The target is the lysozyme inhibitor LprI N-terminal domain-containing protein from Erwiniaceae.

Target sequence: MDPKIVKKEADTDMTQQSVKANLQQEMLDRCEKELDALKTVSPENYRSRMTAFSELMAAANQYATIRNEMDERTTSTVDALYQYRTSRICAGISWILLKALSENGEGHR

Starting nanobody, numbered sequentially along the chain: EVQLVESGGGLVQPGGSLTLSCAASGFTFSSSLMAWYRQAPGKKRELVAGVSSGGFTRYMDSVKGRFTISRDNAKNSVYLQMNSLRAEDTAVYYCAALVLGGGGSIIGYWGQGTLVTVSS

Structure prediction before any mutation:
Amino acid sequence: MDPKIVKKEADTDMTQQSVKANLQQEMLDRCEKELDALKTVSPENYRSRMTAFSELMAAANQYATIRNEMDERTTSTVDALYQYRTSRICAGISWILLKALSENGEGHR
Amino acid sequence: EVQLVESGGGLVQPGGSLTLSCAASGFTFSSSLMAWYRQAPGKKRELVAGVSSGGFTRYMDSVKGRFTISRDNAKNSVYLQMNSLRAEDTAVYYCAALVLGGGGSIIGYWGQGTLVTVSS
């Protein structure tokens, strides 16, 4: 097989993985910005949500240190569990912000 | 100028389906929270479904499993797929955007609303 063909396929795969990783990091960064807004908008909710987010990130970092030693079936399951936990926490933060919007106004129209 | 334009409302029989659309302009859509609210006659406006800037969704309890919110950042649009509609879903549905300001402030923008009537 021509080494150029193999490099092409590997480069394509690495590019898609790089784009995926950047999108996931952007989603987490946006969740953190929303969490920071809770500090002012709903201080009573902020501490518990910040604690939950920090615990999730700590657990994910621990998992990352051993992920490469696990088989694909296990990593697929654990990855899905972290995606689920992230979704719940970040959706909850957004929901609190959106509830505050409905309480603060009828809107300008 | 910020604009949120809803479409897709109408008259539908119980058990039917509708898709609401909201086209947004005049603000940075991809970094905003998007939501659908509804208001029935004589009632307070209530939050129906929200989607975070990161794409995470949540619903009020009475619509879980029947409604799906989604966003398309490339088209600056948010959607509400409504299935298994019931008479109590009758309301004016409002698209809303929540933009995070400096210092933790929030700024809300509302559309004009689209009427959904669920009736025999």

All structures here, and all judgments of whether a mutation helps, harms or preserves binding, are computed rather than measured.

## Variant 1: S30E

Note on S30E: predicted binding goes up. In CDR1 of the binder, S30 only grazes the target's R30, whereas E30 makes a backbone hydrogen bond to it. A negative charge near that arginine may also help, although no salt bridge appears. S30E is carried forward into the parent sequence, the best design so far, on which the next variant is built.

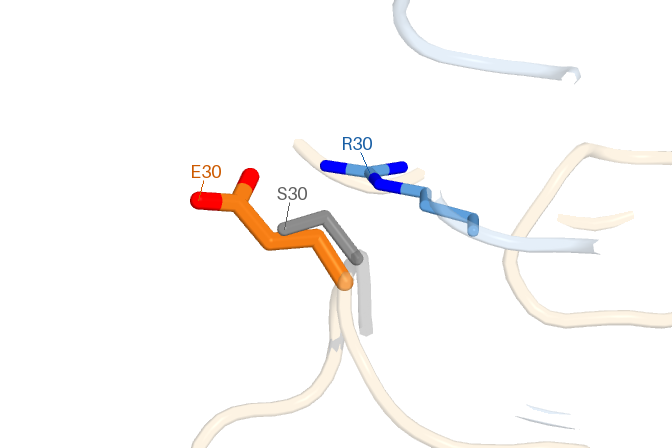
S30E beside target R30, with the old side chain in gray, the new one in orange and the target in blue. Dashes in these pictures mark polar contacts in a single prediction; the text follows the consensus of the predictions, so the two can differ.

## Variant 2: R58I and Y109F

Upon R58I and Y109F, the complex is predicted to form far less readily. In CDR2, I58 keeps the arginine's contacts with target A91 and W95 and adds S94. In CDR3, F109 rests against target H108, which the tyrosine hardly reaches. Elsewhere, binder S53 loses its backbone hydrogen bond to target E34, and binder F56 leaves target C90. These shifts do not clearly explain so large a drop, and neither mutation is kept.

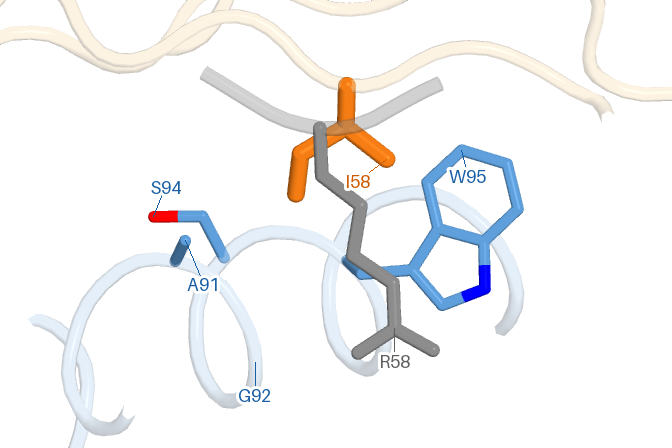
R58I with target A91, G92, S94 and W95.

## Variant 3: L33I and G54L

What L33I and G54L produce is weaker predicted binding. In CDR1, L33 lies against target E34, S94, L97 and L98, and isoleucine gives up L97. In CDR2, L54 packs against target M27 and R30, which glycine only brushes, but its neighbor S53 loses its packing against R30 and its backbone hydrogen bonds to R30 and E34. These losses may outweigh the gains, which include binder I106 reaching target A37 and L97. The parent sequence stands.

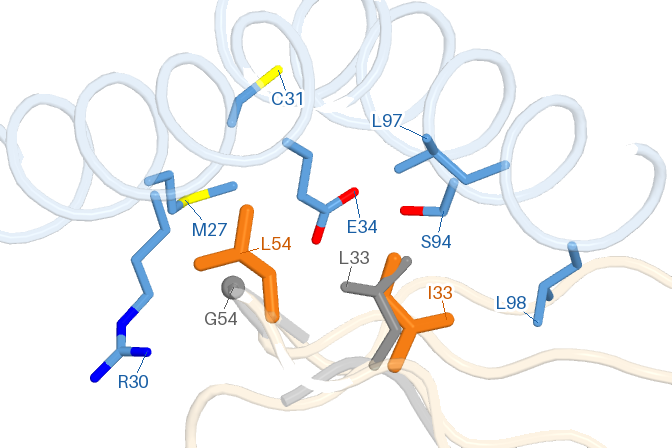
L33I and G54L with target M27, R30, E34, S94, L97 and L98.

## Variant 4: S52T and L98H

With S52T and L98H installed, the nanobody is expected to be an inferior binder. Position 52 in CDR2 makes little contact as either residue. The binder's L98, in CDR3, meets three target leucines, L97, L98 and L101, while histidine holds only L101. A polar ring probably suits this greasy patch poorly, though its effect is not isolated. Binder E30 and S53 also lose their backbone hydrogen bonds to target R30. Both mutations are dropped.

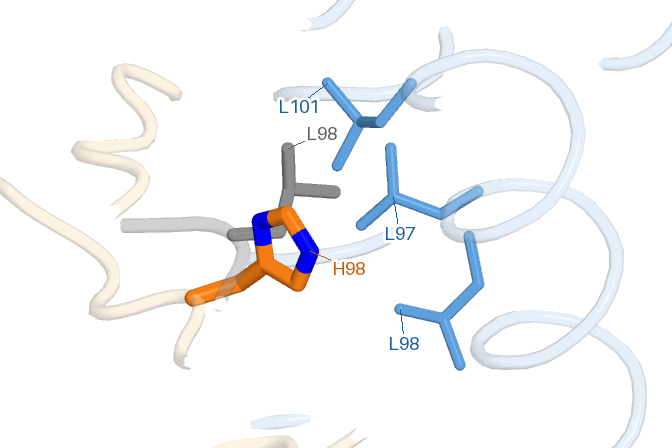
Binder L98H against target L97, L98 and L101.

## Variant 5: S52R

For S52R, predicted binding goes down. Where serine skims the surface, arginine forms a salt bridge with target E34 and hydrogen bonds to S94 and the backbone of C90. However, binder L33 loses target E34 and L97, and binder E30 loses its bond to target R30. The long side chain seems to make its contacts at its neighbors' expense, so S52 stays.

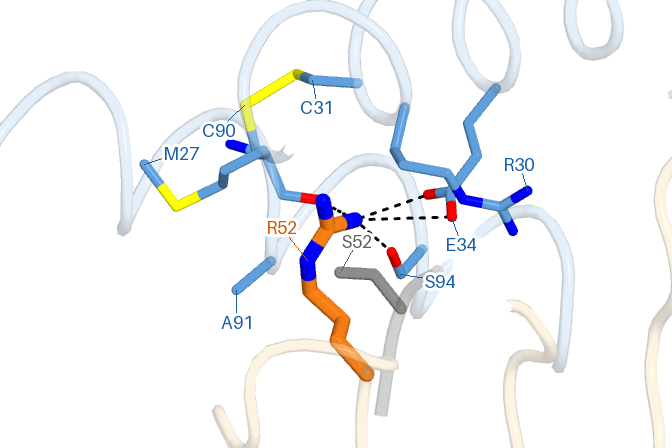
S52R among target residues including E34, C90, A91 and S94.

## Variant 6: G54Y and R58M

Upon G54Y and R58M, the modelled complex forms more readily. Y54 lies against target M27 and R30, where glycine offers almost nothing, and M58 adds target S94 to the existing contacts with A91 and W95. A ring can cover the long side chains of M27 and R30, and a flexible, uncharged methionine plausibly suits W95, but the credit cannot be divided.

Binder S53 loses its hydrogen bonds to target E34, and binder F56 leaves target C90, so the similar losses in variant 2 are unlikely to explain that result alone. Both mutations join the parent sequence.

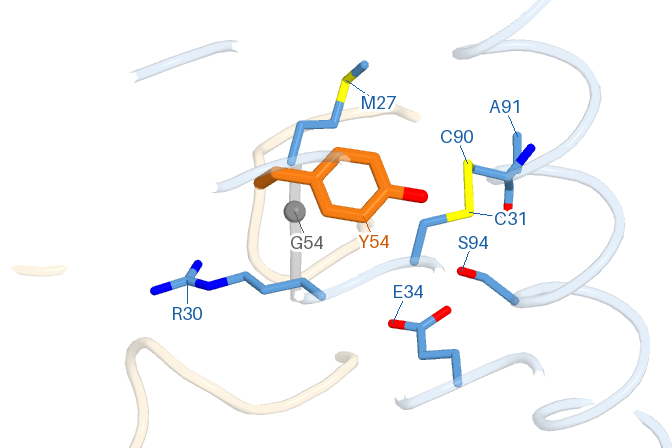
G54Y with target M27, R30 and nearby residues.

## Variant 7: G108T and Y109H

G108T and Y109H together produce weaker computed binding. In CDR3, T108 settles against target L101, which glycine scarcely meets, while position 109 has no stable contact before or after. Binder L33 loses target E34, and framework W110 loses target S102. Glycine may allow a loop shape that threonine resists, but the pair leaves this open. Neither is kept.

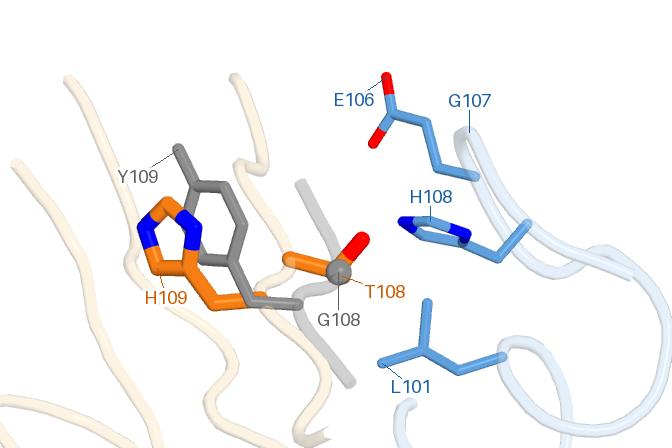
G108T and Y109H near target L101, E106, G107 and H108.

## Variant 8: L33W and M58R

With L33W and M58R installed, the nanobody is predicted to be a far poorer binder. No reliable bound arrangement emerges, so there are no new contacts to read. M58R restores a residue that the starting design accommodates, which casts suspicion on L33W. Tryptophan is probably too large for the leucine's place among target E34, S94, L97 and L98. The parent sequence is unchanged.

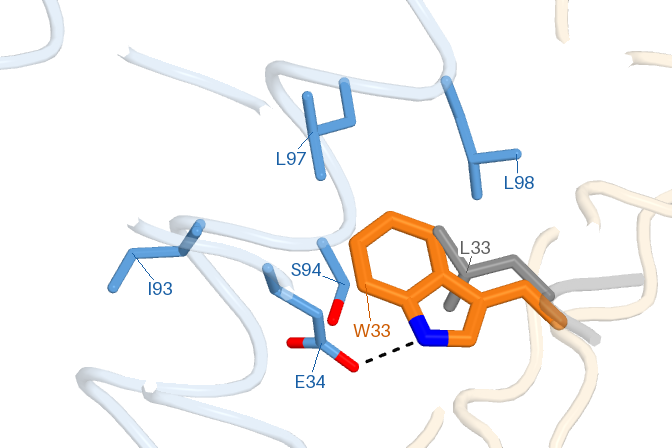
L33W with target E34, I93, S94, L97 and L98.

## Variant 9: Y54R

Note on Y54R: modelled binding goes down. Arginine keeps target M27, reaches L23 and forms a salt bridge with E26, but gives up the tyrosine's contact with R30. Binder L33 also loses target L97. A positive side chain may be steered away from the positive R30, with the salt bridge failing to compensate. Y54 stays.

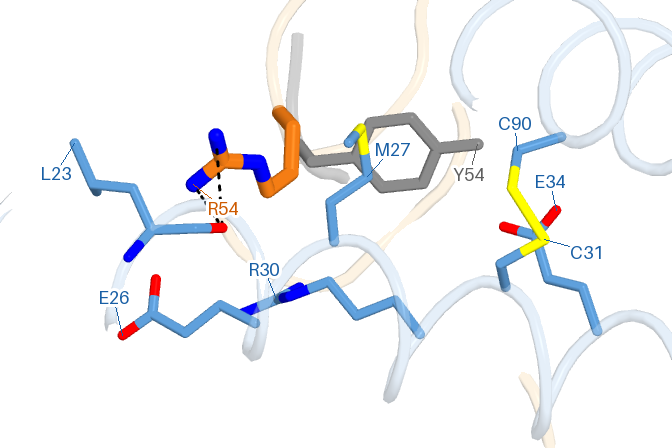
Y54R among target residues including L23, E26, M27 and R30.

## Variant 10: Y59W

Upon Y59W, the complex is expected to form about as readily as before. Both rings at this CDR2 position only graze target W95, so the extra bulk apparently finds nothing to hold. The parent sequence keeps Y59.

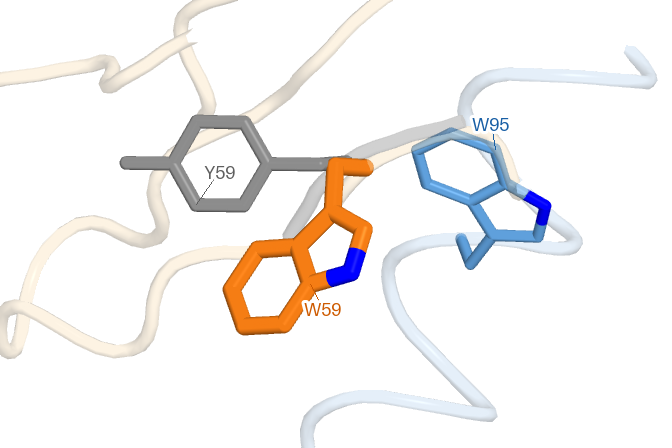
Y59W near target W95.

## Variant 11: A35Y

What A35Y produces is much weaker predicted binding. A35, in CDR1, sits directly against target L98, and with tyrosine there the nanobody cannot be placed on the target with confidence. The likely reason is that a space suited to a methyl group cannot take a ring. A35 is retained.

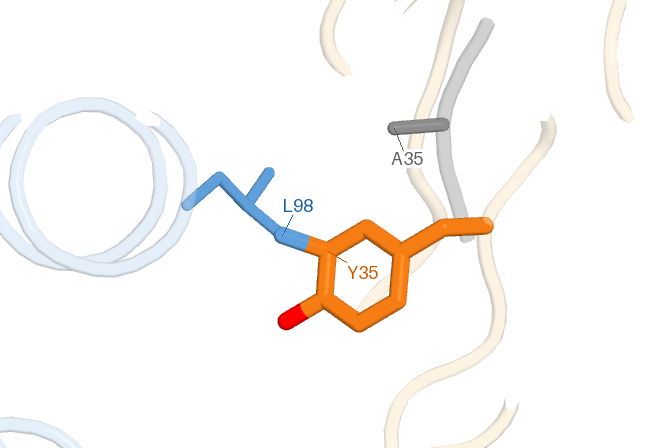
A35Y with target L98.

## Variant 12: S53R and Y54R

Carrying S53R and Y54R, the nanobody is computed to be a markedly inferior binder. R53 still touches target R30, but loses the serine's backbone hydrogen bond and brings two positive charges close together. R54 holds only target M27, and binder L33 loses target E34 and L97. Repulsion plausibly adds to the cost of Y54R alone, and the pair is discarded.

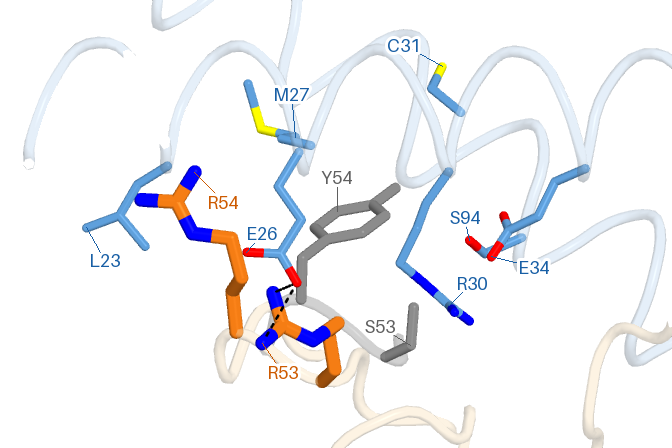
S53R and Y54R with target residues including E26, M27, R30 and E34.

## Variant 13: L33I and M58N

For L33I with M58N, predicted binding stays roughly put. I33 again lacks the contact with target L97. N58 keeps target W95 and trades the methionine's other packing for hydrogen bonds to target R88 and the backbone of A91. Binder I106 gains target L101, while binder M60 and W110 lose target W95 and S102, respectively. Gains and losses may cancel, and the parent sequence remains as it is.

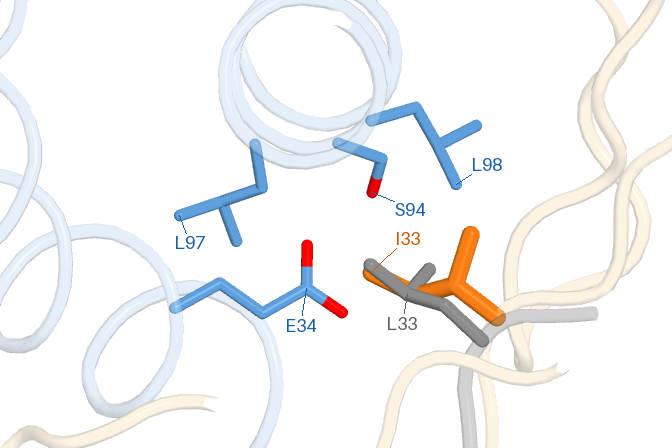
L33I with target E34, S94, L97 and L98.

## Variant 14: Y54R and Y59H

Upon Y54R and Y59H, the modelled complex forms much less readily. R54 retains target M27 without R30, and H59 loses the tyrosine's faint contact with target W95. Binder L33 and L100 both leave target E34, while binder L98 gains a backbone hydrogen bond to target R30, suggesting that the whole nanobody has shifted. Neither mutation is adopted.

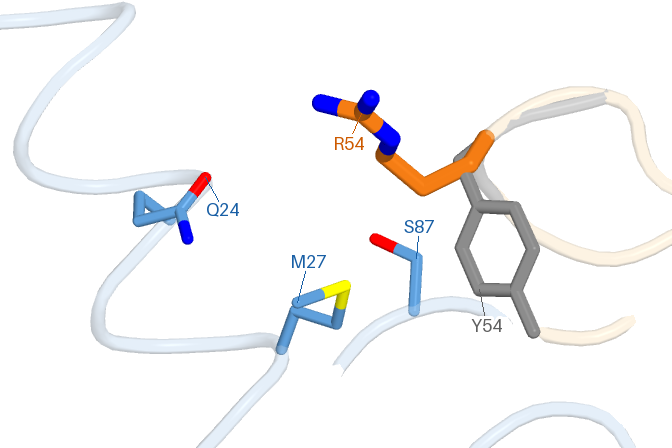
Y54R near target Q24, M27 and S87, with the old binder laid onto the new pose.

## Variant 15: L33I and Y54R

Combining L33I and Y54R produces far weaker computed binding. I33 holds only target S94 and L98, and R54 leaves target M27 and R30 to brush L23. Binder M60, I106 and W110 also lose contacts, though I106 gains target A37. Loosening two anchors at once may unsettle the wider interface. The parent sequence stands.

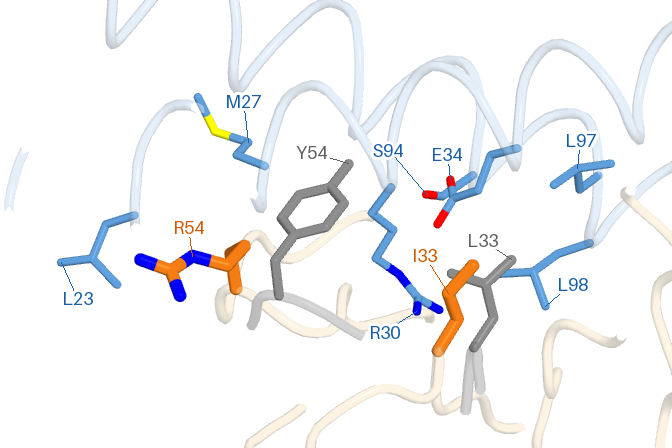
L33I and Y54R with target L23, M27, R30, E34, S94, L97 and L98.

## Variant 16: Y54W

With Y54W installed, the nanobody is predicted to be a roughly equivalent binder. Tryptophan preserves the packing against target M27 and R30 and adds C90, while binder W110 loses target S102. Either aromatic ring appears to serve here, and Y54 is kept.

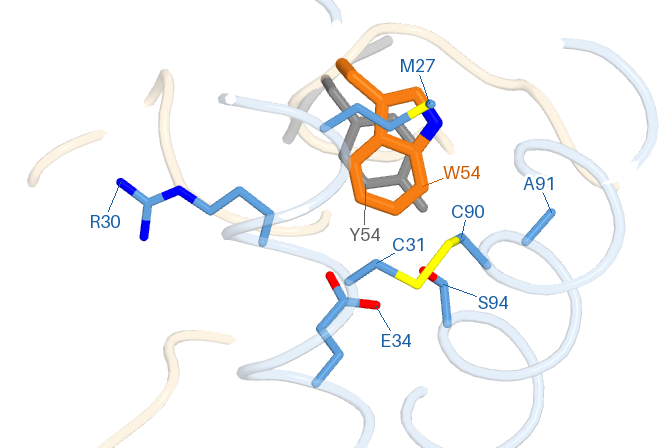
Y54W among target residues including M27, R30 and C90.

## Variant 17: F56I

Note on F56I: expected binding stays about level. In CDR2, F56 rests on target S87 and A91, and isoleucine keeps only S87. The ring and its contact with A91 seem dispensable, but with no clear gain, F56 remains.

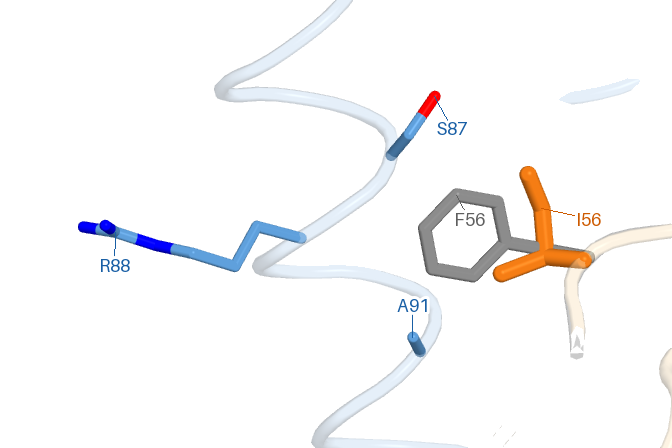
F56I with target S87, R88 and A91.

## Variant 18: M58F and G108S

Upon M58F and G108S, the complex is predicted to form far less readily. F58 adds target L98 to the methionine's contacts, S108 meets target L101 more fully than glycine, and binder Y54 gains a hydrogen bond to target S94. Against this, binder L33 loses target L97 and binder W110 loses target S102. The contacts do not account for the size of the drop, though a rigid ring or the loss of glycine's flexibility might. Neither mutation is kept.

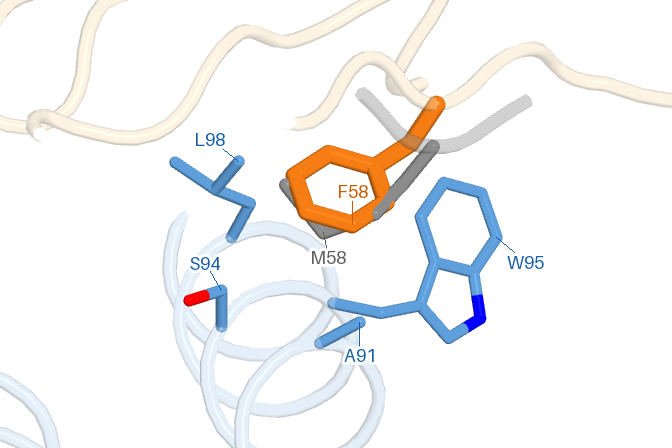
M58F with target A91, S94, W95 and L98.

## The resulting design

The best design carries S30E, G54Y and R58M. It is predicted to bind better than the starting nanobody, and its interface is modelled with confidence.

Final sequence: EVQLVESGGGLVQPGGSLTLSCAASGFTFESSLMAWYRQAPGKKRELVAGVSSYGFTMYMDSVKGRFTISRDNAKNSVYLQMNSLRAEDTAVYYCAALVLGGGGSIIGYWGQGTLVTVSS

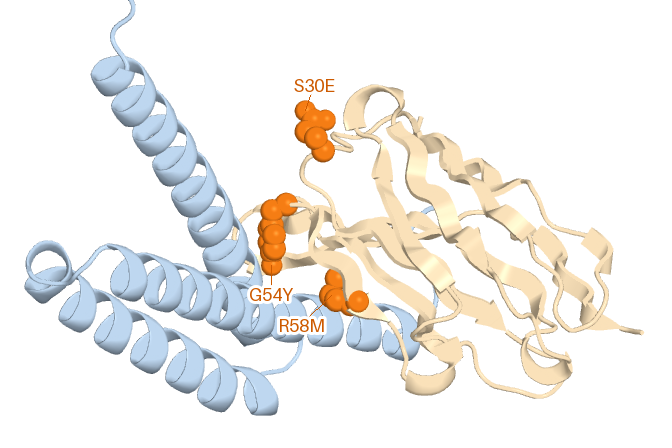
The whole final complex, with the target in pale blue, the binder in pale orange and the side chains of S30E, G54Y and R58M as orange spheres.

## What the target wants

The predictions favor a closely fitting, largely hydrophobic surface over the target helix that bears S94, W95, L97, L98 and L101. Binder L33, A35, M58 and L98 supply it together with framework Y37, L47, M60 and W110, and Y37 adds a hydrogen bond to the target backbone. Alanine is strongly preferred to tyrosine at binder position 35. Leucines at 33 and 98 and glycine at 108 are the safer choices, although their replacements are tested only in pairs.

Near target M27 and R30, the predictions favor glutamate at binder position 30, even though its hydrogen bond is not among the final contacts, along with serine at 53 and tyrosine or tryptophan at 54. Methionine at 58 belongs to an improving pair and asparagine to a neutral one, while isoleucine and phenylalanine appear only in much poorer pairs. Position 56 tolerates isoleucine, and 59 tolerates tryptophan.

The predictions disfavor arginine across binder positions 52 to 54, even where it makes a salt bridge, as well as large rings at 35 and probably 33. They also argue against valuing a mutation by its new contacts alone, without checking what the rest of the interface gives up.